# Shaping an antibody interface against RlpA

The target is RlpA, a probable endolytic peptidoglycan transglycosylase, and the binder is an antibody Fv.

Target sequence, possibly a single domain: MLFKTLSILAIAVTGLSPIKAKAASGCSLASHYGVGDGYHGQTTANGEKYNAYEKSVAHKWLPFGTKLIVTNQQNGKSVIVRVNDRGPYVGGRDLDLSYGAFSSIALPSQGVANICYATL

Starting antibody: VH: EVQLVQSGAEVKKPGASVKVSCKASGYTYTRQLFHWVRQAPGQGLEWIGGIVLGSGESYYRRKFQGRVTMTADTSTSTVYMELSSLRSEDTAVYYCARLDPTLGPSGEIMAYWGQGTLVTVSS VL: DVQVTQSPSSLSASVGDRVTITCRSSQSLSGFFGFDALSWYLHKPGKAPQLLIYDASTRASGVPDRFSGSGSGTDFTLTISSLQPEDFATYYCLQNYDLLLTFGQGTKVEIK

Predicted starting complex, target first:
Amino acid sequence: MLFKTLSILAIAVTGLSPIKAKAASGCSLASHYGVGDGYHGQTTANGEKYNAYEKSVAHKWLPFGTKLIVTNQQNGKSVIVRVNDRGPYVGGRDLDLSYGAFSSIALPSQGVANICYATL
Amino acid sequence: EVQLVQSGAEVKKPGASVKVSCKASGYTYTRQLFHWVRQAPGQGLEWIGGIVLGSGESYYRRKFQGRVTMTADTSTSTVYMELSSLRSEDTAVYYCARLDPTLGPSGEIMAYWGQGTLVTVSS
Amino acid sequence: DVQVTQSPSSLSASVGDRVTITCRSSQSLSGFFGFDALSWYLHKPGKAPQLLIYDASTRASGVPDRFSGSGSGTDFTLTISSLQPEDFATYYCLQNYDLLLTFGQGTKVEIK
């Protein structure tokens, strides 16, 4: 089945104050990668050797090194991750977490979780 | 440094298919996204779709859905675009492009472009 | 889909002129973290497109200071402060807010 690209991003906040704005945040689906899919040990977009068991995250455009707190909406568990890779490129899913990060807030067999995240 | 080299010009008849290749050299990474863009004579630039190198996951403009297939060969850092059921209006220069992942928050910035491949569809 | 519309579709200008091209989006292109997902490209016949501006206002490497981008949300502007002979080309805005990328229709800048 071919998936059509659905580009439904959260409405961007416009007109943010130049003074410290409220922490930038969003809610979306998140999935995980790096175990059983060939990504572990490969080169990430920021040049690191990907370790699926660390606490890291892929994001379409956040600067590398950005720290995020990611909260599972259904159980309230949180994890802090560092942006070191790019993607996902589909609407409705803002984050692909490392397997280690996802595992700390959800069962990996679930595949995806509804999360909210904010910059630290 | 980063270069994108495309396959050569093609002349096709209506109803045929064409497959254009784009080989990347220089820095690459597994989740790298490539874009395909075309320009028909007298027209503007038109985004066709994109493909992620490592996974082969592809995304197409609705107009091309059903006629375009994008594939990747990670071992050679090469991506392909195949367009089937060609029509005269598919005559265009086809470009591949990729982002520079070190540039700012925008992400999908097409910083690197192939030289272009002319596809001519004539009866 | 997100649509972007450029104005004007063409213009005639002389070397040294200040040129302004606008790009309007059907929806806000502002990201969660205060940046705008709008880029500008230059395209000449027979050559690949060239990135000029990204994030609405950031010049790409090697792009001369006479090129500047401004705007936010839905309204964006490319300005060439003093047109040079090599600047006669077609200019495109591109929204990259989501994966379904959309080019403006282009603005052809011709020598008067």

The site consists largely of loops and includes target Tyr39, Trp61 and Tyr89, acidic Asp85 and Asp96, and basic Lys60 and Arg86. Numbering runs sequentially along each chain, without an antibody scheme. All structures and outcomes here are computed, so they are plausible predictions that no measurement has verified. Each design modifies the reference, meaning the best antibody so far.

## Design 1

What does heavy-chain Tyr27Asp + Pro101Gly + Gly107Asp do to the starting antibody?

Predicted affinity is much lower. In the reference, heavy-chain Tyr27 hydrogen-bonds to the target backbone at Thr44, Ala45 and Gly47, while Pro101 rests against target Phe64. The variant cannot be placed reliably, but a short aspartate and a flexible glycine plausibly weaken both footholds.

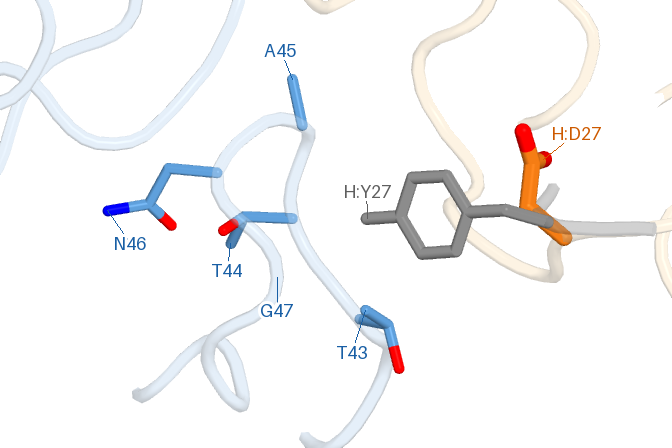
Heavy-chain Tyr27Asp near target Thr44, Ala45 and Gly47, with the old side chain gray, the new one orange and target residues blue. These views use one predicted model apiece and draw its polar contacts as dashes; a bond that most other predictions lack is treated as absent in the text.

## Design 2

How does light-chain Ser30Glu + Phe32Asp + Leu99Asn + Leu100Ser fare?

Predicted affinity is essentially unchanged, and the reference stays. Light-chain position 32 moves from target Ser25 to Ala24, and position 99 loosens against target Tyr89. Positions 30 and 100 remain unengaged. Gains elsewhere, including a salt bridge from heavy-chain Glu108 to target Lys60, may offset the losses.

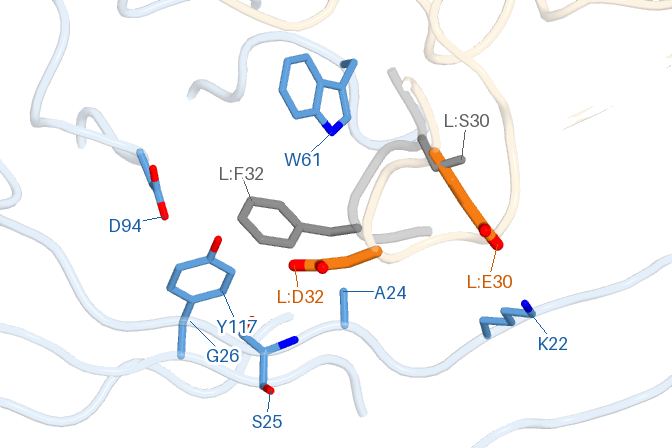
Light-chain Ser30Glu + Phe32Asp with target Lys22, Ala24 and Ser25.

## Design 3

What follows from heavy-chain Leu103Asp + light-chain Gly31Asn?

The pair is predicted to impair binding and is dropped. Heavy-chain Leu103 only grazes target Arg86, and light-chain Gly31 has no lasting partner. With the variant's placement uncertain, the contacts do not explain the loss.

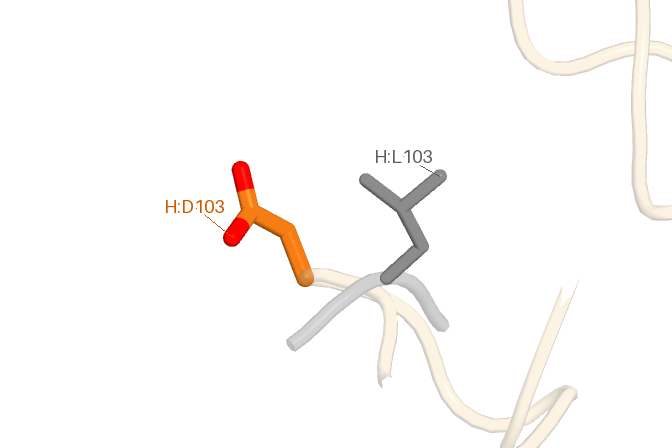
Heavy-chain Leu103Asp laid onto the earlier pose, with no target residue close enough to draw.

## Design 4

What about heavy-chain Thr30Tyr + Ser58Thr + Leu103Asp with light-chain Gly31Asn?

This combination is computed to be favorable and becomes the reference. Heavy-chain Thr30 touches only target Tyr39, whereas the larger Tyr30 also covers Gly38 and Gln42 and forms a backbone-to-backbone hydrogen bond with target Thr43. Light-chain Asn31 meets target Trp61. The antibody shifts, giving heavy-chain Glu108 a hydrogen bond to target Tyr89 but costing heavy-chain Pro101 its bond to target Arg86.

Only Thr30Tyr + Ser58Thr separates this from design 3. Since heavy-chain position 58 makes no steady contact, the tyrosine is the likelier contributor, though neither is tested alone.

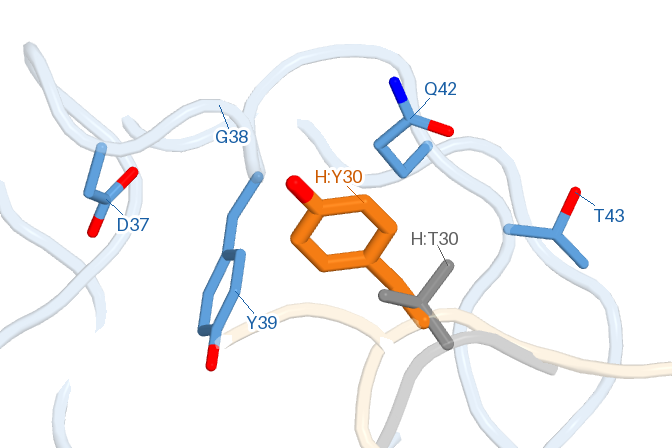
Heavy-chain Thr30Tyr with target Gly38, Tyr39, Gln42 and Thr43.

## Design 5

How does heavy-chain Arg31Lys + light-chain Ala37Leu compare?

It is computed to be strongly unfavorable and is discarded. Heavy-chain Arg31 lies against target Tyr33 and Tyr39, forms a salt bridge with Asp96 and hydrogen-bonds to the Arg86 backbone. Lysine keeps the charge but loses the branched hydrogen-bonding tip, while leucine adds bulk at a light-chain position with no steady contact. No dependable complex emerges, and either substitution could be responsible.

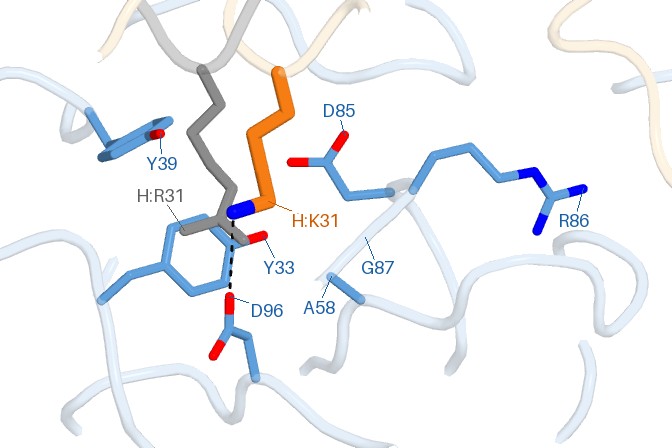
Heavy-chain Arg31Lys with target Tyr33, Tyr39, Arg86 and Asp96.

## Design 6

What is the effect of heavy-chain Tyr30Arg + Arg31Lys?

Predicted affinity is far lower, so the reference stands. The ring covering target Gly38, Tyr39 and Gln42 gives way to a flexible, charged side chain just as the partner of target Asp96 changes. The new arrangement is uncertain, but disturbing both neighbors may unsettle CDR-H1.

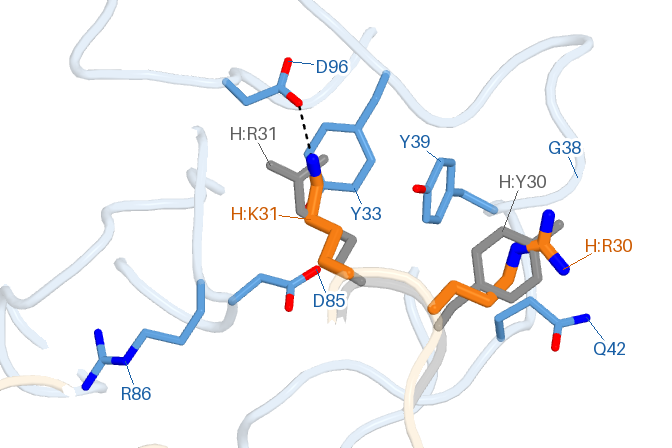
Heavy-chain Tyr30Arg + Arg31Lys with target Tyr39, Gln42 and Asp96.

## Design 7

Where does heavy-chain Val52Pro + Pro101Leu + Asp103Gly lead?

It is predicted to impair binding severely and is set aside. Of these residues, only Pro101 steadily touches the target, at Phe64. Proline restricts a backbone and glycine frees it, so altered CDR-H2 and CDR-H3 shapes are a possible cause, although there is no trustworthy structure to check.

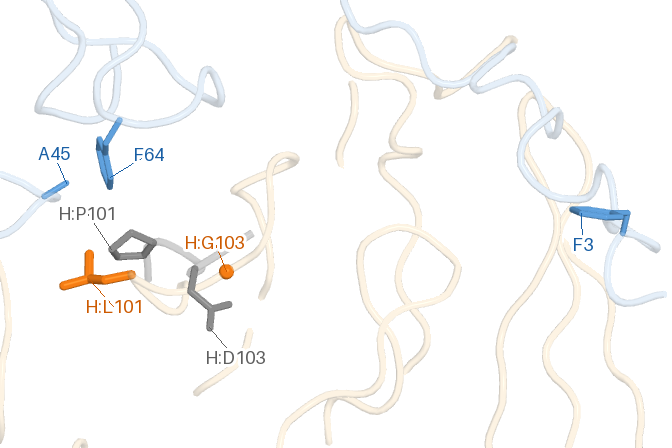
Heavy-chain Pro101Leu + Asp103Gly with target Phe3, Ala45 and Phe64.

## Design 8

What happens with heavy-chain Arg31Leu + Leu33Asn + Gly107Tyr and light-chain Phe32Val?

The set is computed to be very unfavorable and is not kept. Leucine cannot replace the salt bridge to target Asp96, and asparagine offers target Tyr89 less nonpolar surface. Tyrosine also adds bulk near target Lys60 and Trp61. Any of these could matter, as the binding geometry is unresolved.

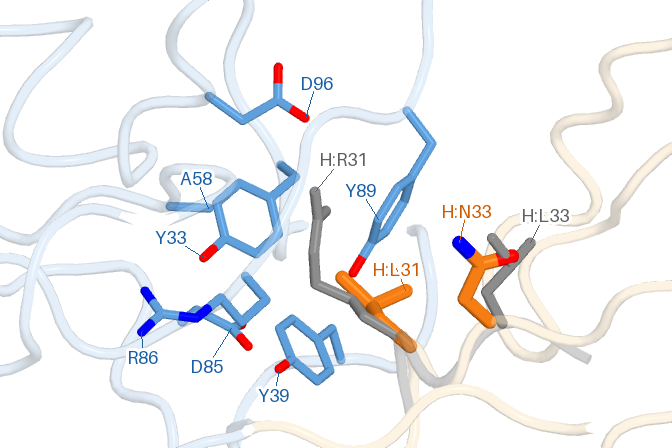
Heavy-chain Arg31Leu + Leu33Asn with target Tyr33, Tyr89 and Asp96.

## Design 9

What comes of heavy-chain Glu108Asp + light-chain Phe32Asp?

Predicted affinity is higher, making this the reference. Heavy-chain Glu108 lies against target Arg86 and Tyr89, while the shorter Asp108 instead forms a salt bridge with target Lys60. Light-chain position 32 gives up a marginal touch on target Ser25. As the antibody repositions, heavy-chain Val52 regains target Tyr89 and light-chain Phe35 meets Trp61, although light-chain Asn31 and Asn96 lose contacts. The benefit may come from this broader rearrangement.

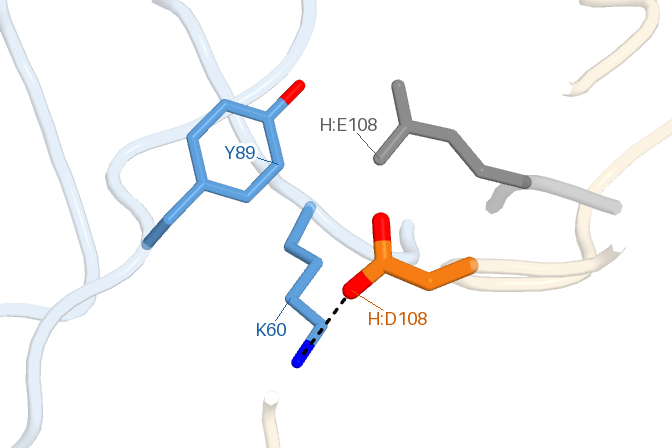
Heavy-chain Glu108Asp with target Lys60 and Tyr89, the old binder laid onto the new pose.

## Design 10

How does heavy-chain Tyr29Ser + Tyr30Leu + Arg31Met + Gly107Glu perform?

Predicted affinity is sharply lower, leaving the reference in place. The substitutions remove rings lying along target Gly38, Tyr39 and Gln42 through Ala45, plus the charge paired with target Asp96. The model settles on no clear orientation, plausibly because so much of the CDR-H1 surface changes.

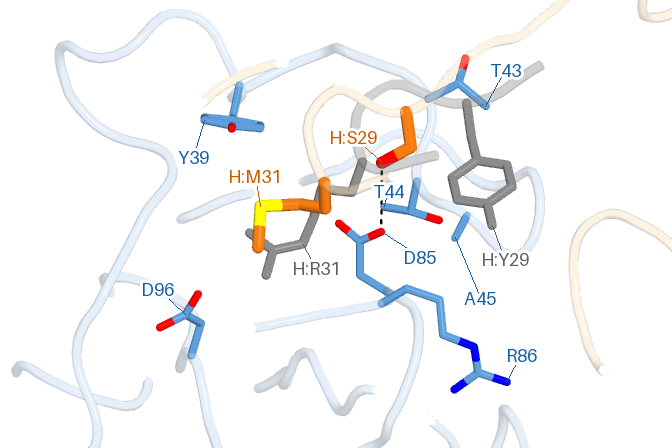
Heavy-chain Tyr29Ser + Arg31Met with target Thr44, Ala45 and Asp96.

## Design 11

What results from heavy-chain Arg31Lys + Pro105Asp with light-chain Leu99Glu?

These substitutions are predicted to improve binding and are carried forward. Heavy-chain Lys31 loses arginine's bond to the target Arg86 backbone, but keeps the Asp96 salt bridge and aromatic neighbors and adds contact with target Ala58. Light-chain position 99 trades target Tyr89 for Val90 and a hydrogen bond to the Gly91 backbone, which a leucine side chain cannot make. Heavy-chain Asp105 only skims target Arg86.

Lysine therefore fits here despite designs 5 and 6, suggesting that its accompanying substitutions or the changed reference matter.

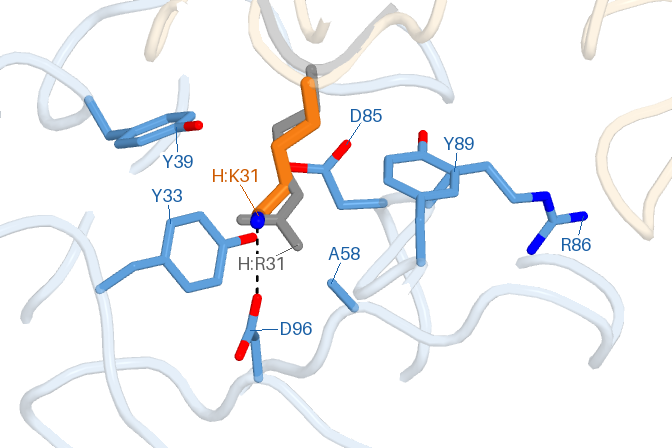
Heavy-chain Arg31Lys with target Tyr33, Ala58, Asp85 and Asp96.

## Design 12

What does heavy-chain Leu33Phe + light-chain Thr58Ile change?

The pair is computed to be unfavorable and is not retained. Heavy-chain position 33 still leans on target Tyr89, and light-chain position 58 still brushes target Lys20. The larger ring may fit less comfortably, but the contacts reveal no cause.

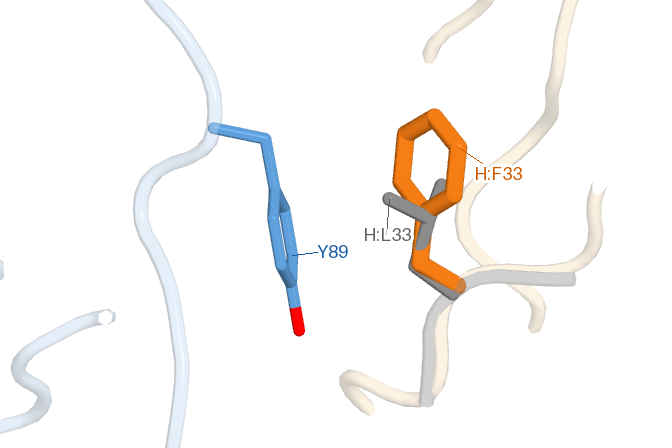
Heavy-chain Leu33Phe with target Tyr89.

## Design 13

How does the interface respond to heavy-chain Tyr30His + Lys31Ser?

Predicted affinity is lower, and the reference holds. Histidine preserves most of tyrosine's contacts but loses target Gly38. Serine hydrogen-bonds to target Asp85, yet gives up the Asp96 salt bridge and the packing against target Tyr33 and Tyr39. A short, neutral side chain seems an incomplete replacement in this acidic, aromatic pocket.

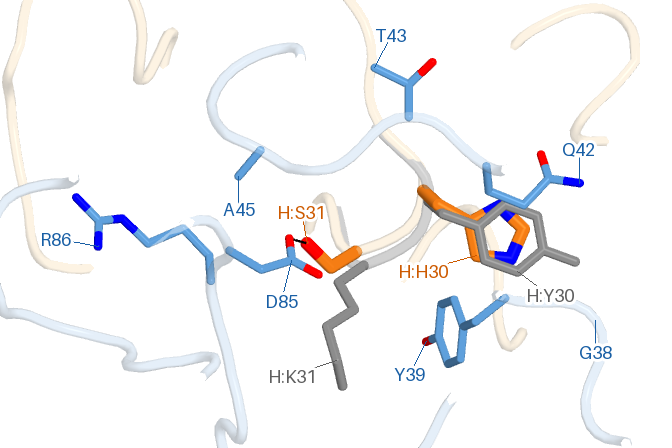
Heavy-chain Tyr30His + Lys31Ser with target Gly38, Tyr39 and Asp85.

## Design 14

What happens with heavy-chain Tyr30Phe + Asp108Glu and light-chain Glu99Leu?

The combination is predicted to impair binding greatly and is dropped. Phenylalanine retains tyrosine's contacts, and heavy-chain Glu108 returns to target Arg86 and Tyr89. Light-chain Leu99 regains target Tyr89 but forfeits the hydrogen bond to Gly91. Backbone bonds from heavy-chain Lys31 to target Tyr89 and from light-chain Gly34 to target Lys22 also disappear. The added packing may not repay these polar losses, though no single substitution can be blamed.

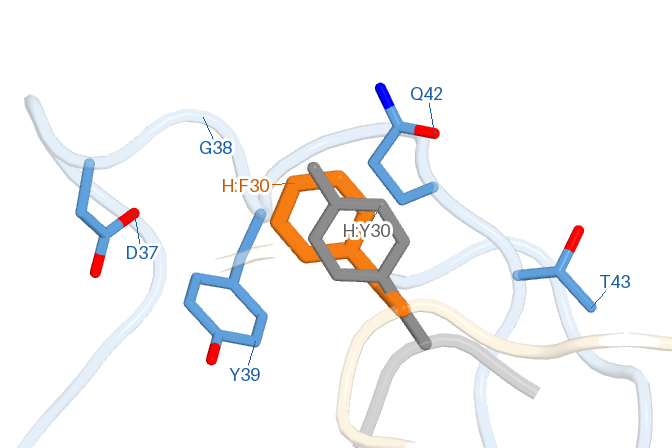
Heavy-chain Tyr30Phe with target Gly38, Tyr39 and Gln42.

## Design 15

How does heavy-chain Lys31Leu + Thr102Pro fare?

It is computed to be unfavorable, so the reference remains. Leucine touches target Tyr33 and Arg86 but cannot pair with Asp96. Heavy-chain Pro102 gains target Trp61, while neighboring Pro101 leaves target Phe64 and heavy-chain Tyr30 loses its bond to target Thr43. The missing charge is one plausible cause, and loop rearrangement is another.

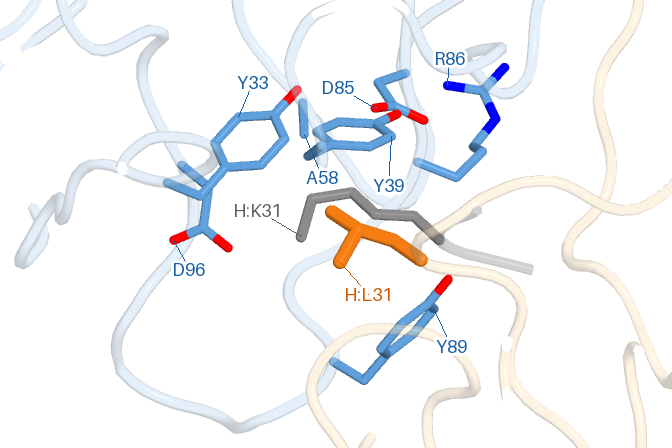
Heavy-chain Lys31Leu with target Tyr33, Arg86 and Asp96.

## Design 16

What follows from heavy-chain Tyr30Thr + Lys31Tyr with light-chain Tyr97Phe?

Predicted affinity is much lower, and the variant is discarded. Threonine hydrogen-bonds to target Asp85 but no longer covers Gly38 or Gln42. The new tyrosine replaces the salt bridge to target Asp96 with a hydrogen bond. Light-chain position 97 stays peripheral, while light-chain Glu99 loses target Val90 and Gly91. The new bonds apparently cannot compensate for the lost charge and surface.

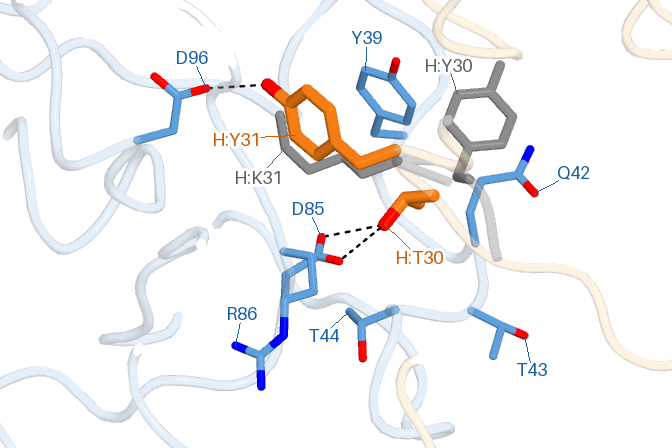
Heavy-chain Tyr30Thr + Lys31Tyr with target Tyr39, Asp85 and Asp96.

## What the predictions favor

Design 11 is the best overall, with far higher predicted affinity than the start and an interface modelled with moderate confidence. It carries heavy-chain Thr30Tyr + Arg31Lys + Ser58Thr + Leu103Asp + Pro105Asp + Glu108Asp and light-chain Gly31Asn + Phe32Asp + Leu99Glu.

Its sequence: VH: EVQLVQSGAEVKKPGASVKVSCKASGYTYYKQLFHWVRQAPGQGLEWIGGIVLGSGETYYRRKFQGRVTMTADTSTSTVYMELSSLRSEDTAVYYCARLDPTDGDSGDIMAYWGQGTLVTVSS VL: DVQVTQSPSSLSASVGDRVTITCRSSQSLSNDFGFDALSWYLHKPGKAPQLLIYDASTRASGVPDRFSGSGSGTDFTLTISSLQPEDFATYYCLQNYDELLTFGQGTKVEIK

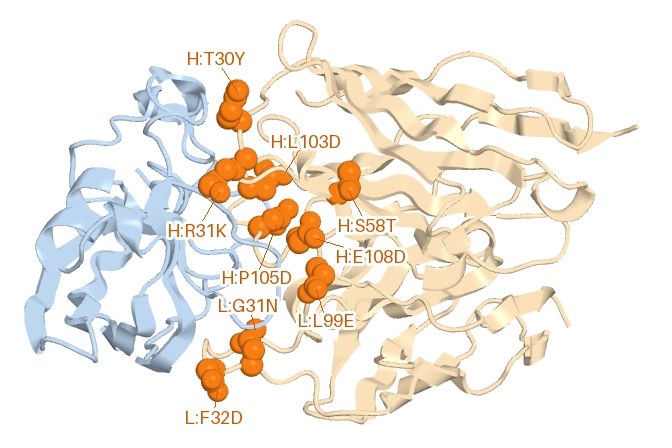
The final complex, with the target pale blue, the binder pale orange and side chains that differ from the start as orange spheres.

The predictions favor an aromatic CDR-H1, with tyrosines at heavy-chain positions 27, 29 and 30 against the target stretch from Gly38 to Gly47. Heavy-chain position 31 suits a long, positive side chain, arginine or lysine depending on context, that lies against target Tyr33 and Tyr39 and reaches Asp96.

Heavy-chain Leu33, Val52 and Tyr59 supply nonpolar surface for target Tyr89, as heavy-chain Pro101 does for Phe64 and light-chain Phe33 and Phe35 do for Trp61. Light-chain Asp55, never varied, pairs with target Lys20 and Lys22. The favored combinations also place aspartate at heavy-chain 108, near target Lys60, and glutamate at light-chain 99, beside target Gly91.

Because the substitutions come in groups, individual preferences remain inferences. On that basis, the predictions argue against stripping the CDR-H1 rings, neutralizing heavy-chain position 31, or replacing heavy-chain Leu33 or Pro101.